Biochemist: The target is a DUF2969 family protein from Bombilactobacillus: MKTKERKFNIDLLEKDSNSWQLVVNLKYQEQVIANIKQLDTKHFEVVLVDDVNATKNTVSSLEEAVNSALMTFNLHLH

The starting binder is an antibody Fv, numbered sequentially along each chain: VH: QVQLQQSGAELMKPGASVKISCKATGYIFFYYKMEWVKQRPGHGLEWIGEILPLWNKTHYNEKFKGKATFTADKSSNTAYMQLSSLTSEDSAVYYCARGDGIDFNVIIYWGQGTSVTVSS VL: DIKMTQSPSSMYASLGERVTITCKASQDIYDELNWFQQKPGKSPKTLIYRADLLYDGVPSRFSGSGSGQDYSLTISSLEYEDMGIYYCLQSFSTPSTFGSGTKLEIK

Where does it sit?

Structural biologist: The site spans a helical face of the target from Leu62 to Leu70, the neighboring strand from Asn9 to Leu12, and loops bearing Lys7, Phe8 and Lys27. All structures and binding verdicts here come from computation, not experiment.

Biochemist: The first round is heavy-chain Tyr32Phe/light-chain Asp52Arg. What happens?

Structural biologist: It comes out behind in the prediction. Heavy-chain Tyr32 only grazes target Leu12, while light-chain Asp52 forms a salt bridge with target Lys27. Arginine might repel that lysine, but the variant cannot be placed reliably, and neither swap can be blamed alone.

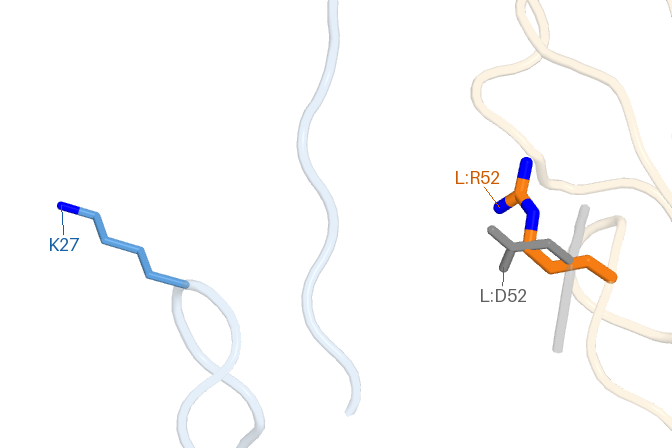
Light-chain Asp52Arg beside target Lys27, with the old side chain gray, the new one orange and the target blue. In every panel, a dashed line is a polar contact in that particular model; the text follows the consensus of the predictions, so the two can differ.

Biochemist: What about heavy-chain Phe104Gln?

Structural biologist: It is predicted to be tolerated. This CDR-H3 phenylalanine rests against target Lys7, Phe8 and Asn9, and glutamine keeps only the Asn9 contact. A tie leaves the starting design as the baseline.

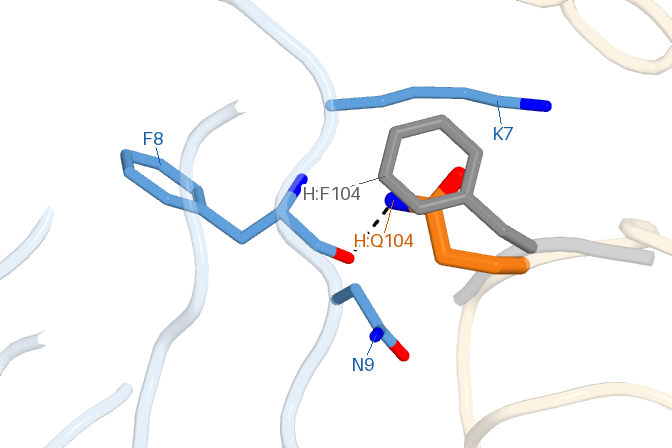
Heavy-chain Phe104Gln with target Lys7, Phe8 and Asn9.

Biochemist: And light-chain Tyr30His?

Structural biologist: The prediction comes out level. Either ring at this CDR-L1 position merely brushes target Lys4, so little changes at the interface.

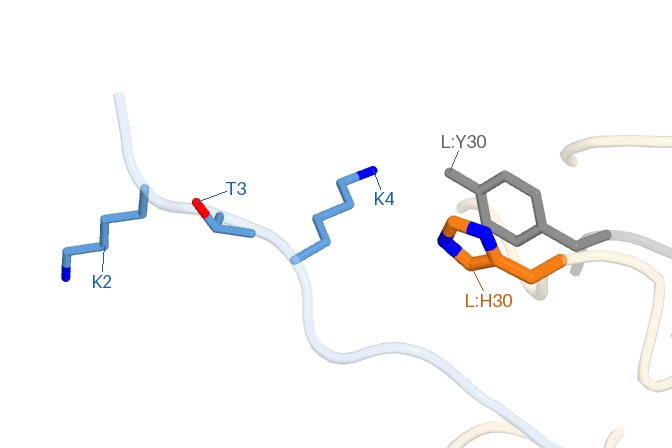
Light-chain Tyr30His near target Lys2, Thr3 and Lys4.

Biochemist: How does light-chain Asp28Glu/Tyr30Leu fare?

Structural biologist: The calculation has no preference. Neither acid at position 28 holds a lasting contact, and the leucine only skims target Lys4 and Glu5.

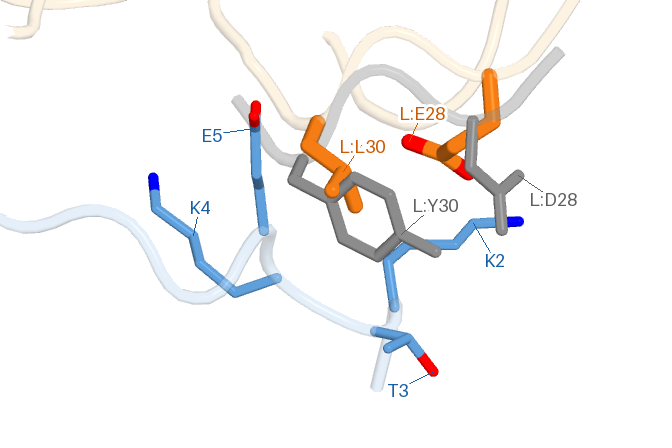
Light-chain Asp28Glu/Tyr30Leu near target Lys2, Thr3, Lys4 and Glu5.

Biochemist: What does heavy-chain Phe30Arg do?

Structural biologist: It is predicted to be severely damaging. The CDR-H1 phenylalanine lies against Leu62, Glu63 and Val66 on the target helix, and with arginine no dependable pose emerges. Despite the glutamate, this patch probably needs a nonpolar partner.

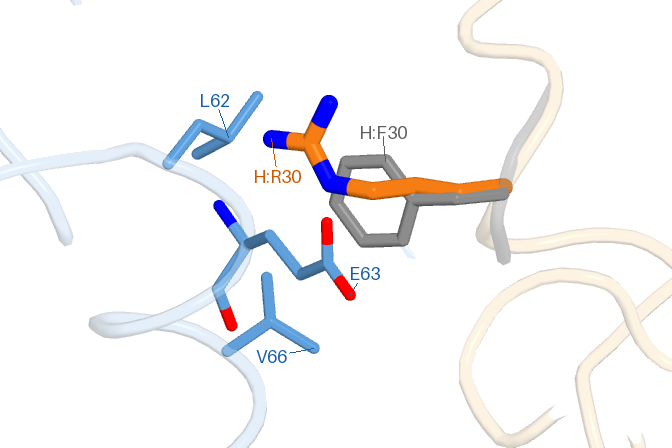
Heavy-chain Phe30Arg laid onto the earlier pose, with target Leu62, Glu63 and Val66.

Biochemist: And heavy-chain Ile28Asn, in the same loop?

Structural biologist: It comes out about even in the prediction. Isoleucine nestles against target Leu12 and Leu62, whereas asparagine finds no consistent partner. The binder also sits differently, so the tie does not show that those contacts are dispensable in the original pose.

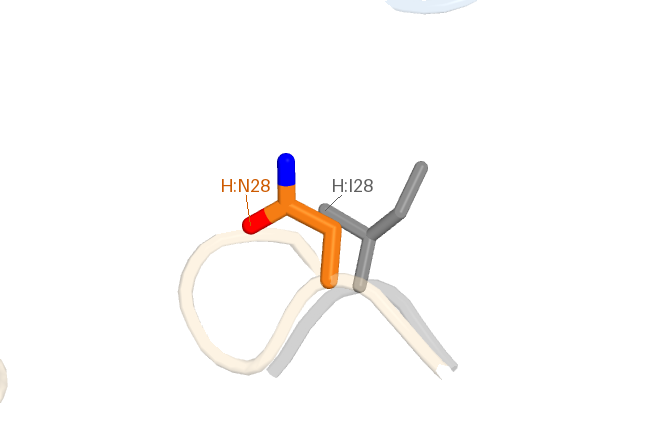
Heavy-chain Ile28Asn with the old binder laid onto the new pose, and no target residue close enough to draw.

Biochemist: How about light-chain Asp31Thr?

Structural biologist: The calculation disfavors it. This CDR-L1 aspartate also makes a salt bridge with target Lys27, which neutral threonine cannot do. Losing the charge pair is a likely cause, though the variant's placement is uncertain.

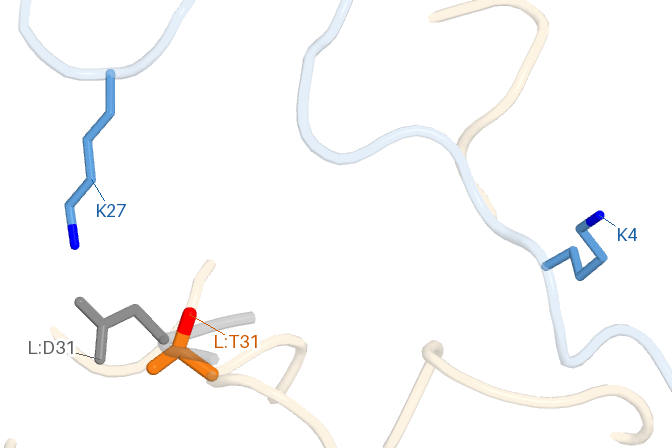
Light-chain Asp31Thr with target Lys4 and Lys27.

Biochemist: What comes of heavy-chain Phe104Glu?

Structural biologist: It is predicted to be tolerated, without gain. The ring's contacts with target Lys7, Phe8 and Asn9 dwindle to a glancing touch on Asn9, which suggests that they contribute little.

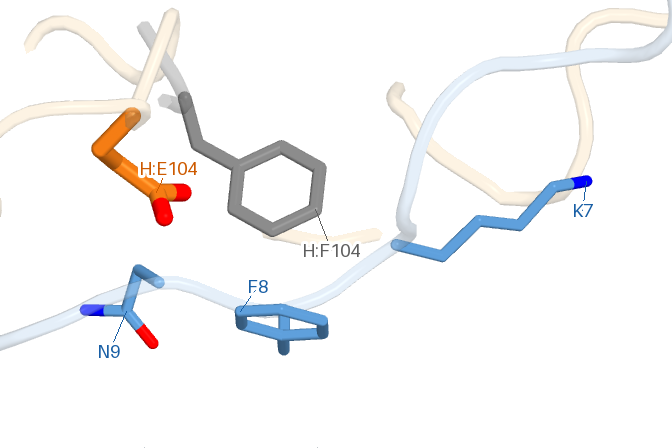
Heavy-chain Phe104Glu beside target Lys7, Phe8 and Asn9.

Biochemist: And heavy-chain Ile28Pro/Leu54Phe?

Structural biologist: That pair falls far behind in the prediction. In the baseline, heavy-chain Ile28 meets target Leu12 and Leu62, and Leu54 in CDR-H2 meets target Glu63 and Asn67. Proline could distort its loop, or phenylalanine could crowd the helix, but there is no trustworthy pose and the effects cannot be separated.

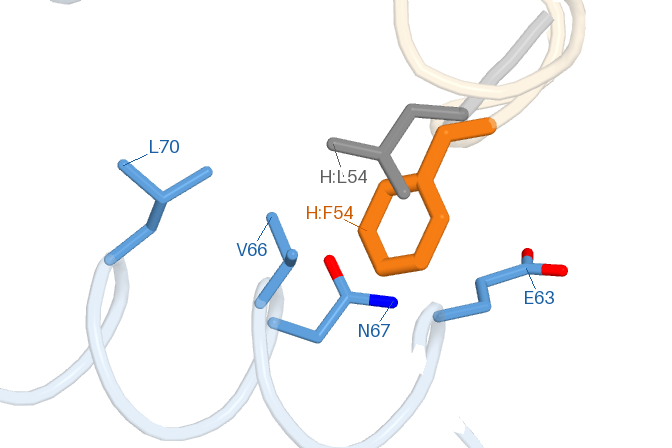
Heavy-chain Leu54Phe laid onto the earlier pose, with target Glu63, Val66, Asn67 and Leu70.

Biochemist: How does heavy-chain Phe104Trp compare?

Structural biologist: The calculation rates it about the same, so the starting design remains the baseline. Of phenylalanine's target partners, the larger ring retains only Asn9. Aromatic, amide and acidic side chains all seem acceptable here.

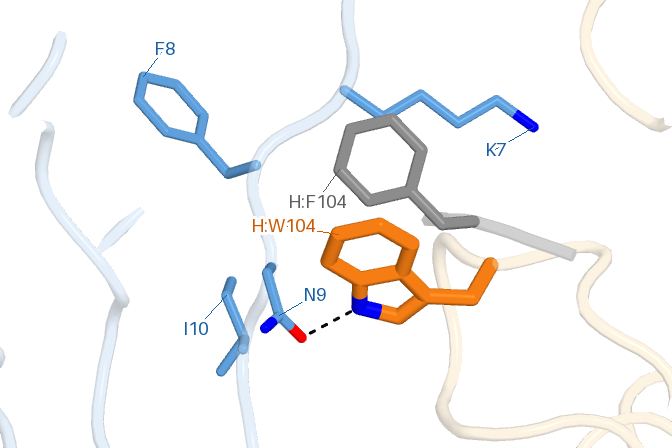
Heavy-chain Phe104Trp with target Lys7, Phe8, Asn9 and Ile10.

Biochemist: What about heavy-chain Asp100Asn?

Structural biologist: It comes out ahead in the prediction and becomes the baseline. This CDR-H3 aspartate hydrogen-bonds to target Asn9 through both backbone and side chain, while asparagine keeps just the side-chain bond, so the contacts don't explain the gain. Removing a negative charge near target Asp11 may ease repulsion.

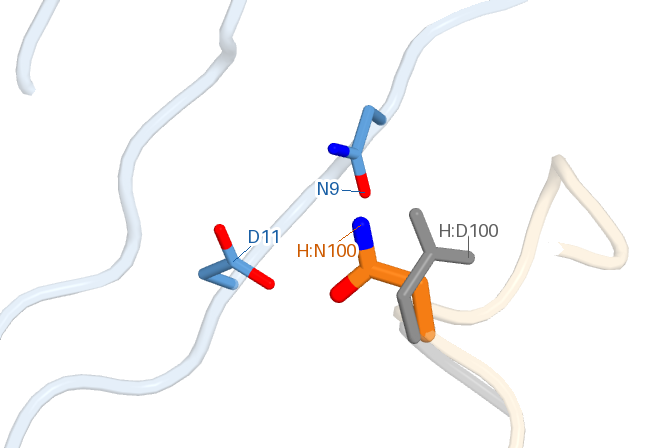
Heavy-chain Asp100Asn beside target Asn9 and Asp11.

Biochemist: On that baseline, what does heavy-chain Gly101Arg do?

Structural biologist: It is disfavored by the calculation and dropped. Glycine lightly touches target Asn9, Ile10 and Asp11, while arginine only grazes Ile10. The loop may need glycine's small size or flexibility to lie along the strand.

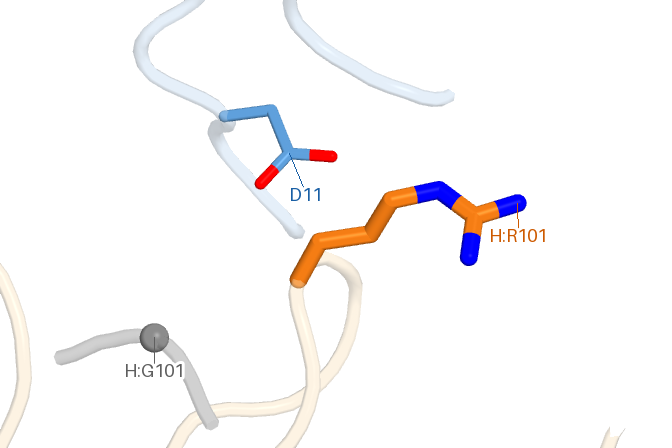
Heavy-chain Gly101Arg near target Asp11, with the old binder laid onto the new pose.

Biochemist: And heavy-chain Asp103Glu?

Structural biologist: The prediction hardly moves, so aspartate stays. Its hydrogen bond to the backbone of target Phe8 gives way to the longer glutamate leaning on that residue, apparently an even trade.

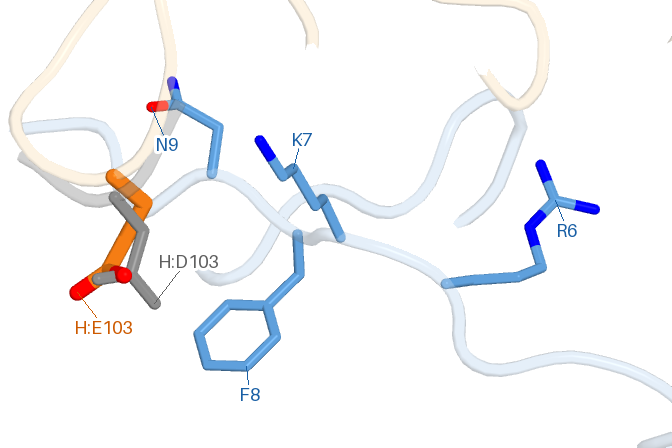
Heavy-chain Asp103Glu with target Arg6, Lys7, Phe8 and Asn9.

Biochemist: How does heavy-chain Tyr31Phe turn out?

Structural biologist: It is predicted to be advantageous and joins the baseline. Both rings fit against target Ile10, Asp11, Leu12, Leu22 and Val66. Tyrosine's hydrogen bond to the Ile10 backbone disappears, but neighboring heavy-chain Tyr32 gains one to target Asp11. This largely hydrophobic pocket may suit a ring with no hydroxyl to bury.

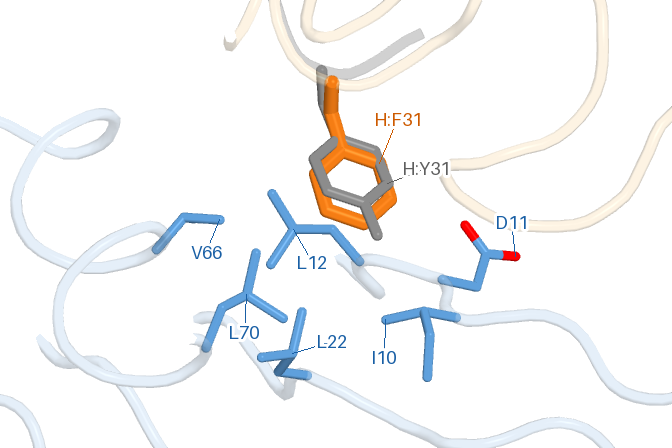
Heavy-chain Tyr31Phe among target Ile10, Asp11, Leu12, Leu22, Val66 and Leu70.

Biochemist: What happens in the round with light-chain Tyr30Asp/Glu32Trp?

Structural biologist: The calculation favors the pair, and it is carried forward. In the current baseline, light-chain Tyr30 rests on target Lys7 and hydrogen-bonds to it through its own backbone; aspartate makes no lasting contact. Light-chain Glu32 only brushes Lys7, whereas tryptophan lies against target Lys7 and Phe8.

Nearby, light-chain Phe92 gains contact with target Lys7, and heavy-chain Phe104 trades its packing against target Phe8 and Asn9 for a backbone hydrogen bond to Asn9. A broad indole plausibly suits lysine's long chain and an adjacent ring, but neither swap is tested alone.

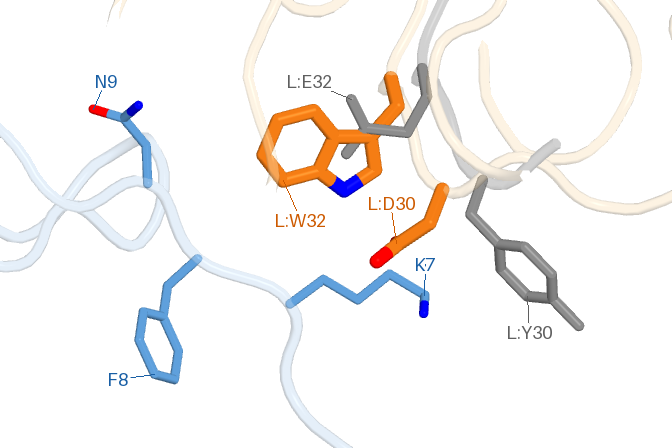
Light-chain Tyr30Asp/Glu32Trp with target Lys7, Phe8 and Asn9.

Biochemist: Which design is best overall?

Structural biologist: The one combining heavy-chain Tyr31Phe/Asp100Asn with light-chain Tyr30Asp/Glu32Trp. It comes out far ahead of the start in the prediction, with a confidently modelled interface.

Its sequence is: VH: QVQLQQSGAELMKPGASVKISCKATGYIFFFYKMEWVKQRPGHGLEWIGEILPLWNKTHYNEKFKGKATFTADKSSNTAYMQLSSLTSEDSAVYYCARGNGIDFNVIIYWGQGTSVTVSS VL: DIKMTQSPSSMYASLGERVTITCKASQDIDDWLNWFQQKPGKSPKTLIYRADLLYDGVPSRFSGSGSGQDYSLTISSLEYEDMGIYYCLQSFSTPSTFGSGTKLEIK

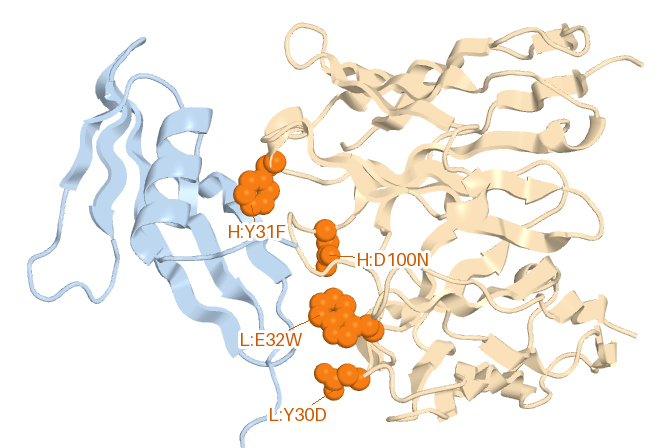
The final complex, with the target pale blue, the binder pale orange and the side chains that differ from the start as orange spheres.

Biochemist: So what does this target want from a binder?

Structural biologist: The predictions favor nonpolar rings at heavy-chain positions 30 and 31, covering target Leu62 and Val66 on the helix and Ile10, Leu12 and Leu22 on the strands. Heavy-chain Ile28, Leu54 and Trp55 extend that coverage in the model, though their individual worth is unsettled. Beside target Asn9, the calculation prefers a neutral hydrogen-bonding amide at heavy-chain 100, followed by glycine.

On the light chain, it favors keeping the acids at 31 and 52 around target Lys27, with the clearer evidence for 31. It also favors tryptophan at 32 against target Lys7 and Phe8, at least alongside aspartate at 30. Heavy-chain 104 and light-chain 30 accept varied side chains in the starting design.

The predictions argue against arginine at heavy-chain 30 or 101, against combining proline at heavy-chain 28 with phenylalanine at 54, and against taking negative charge away from the residues facing target Lys27.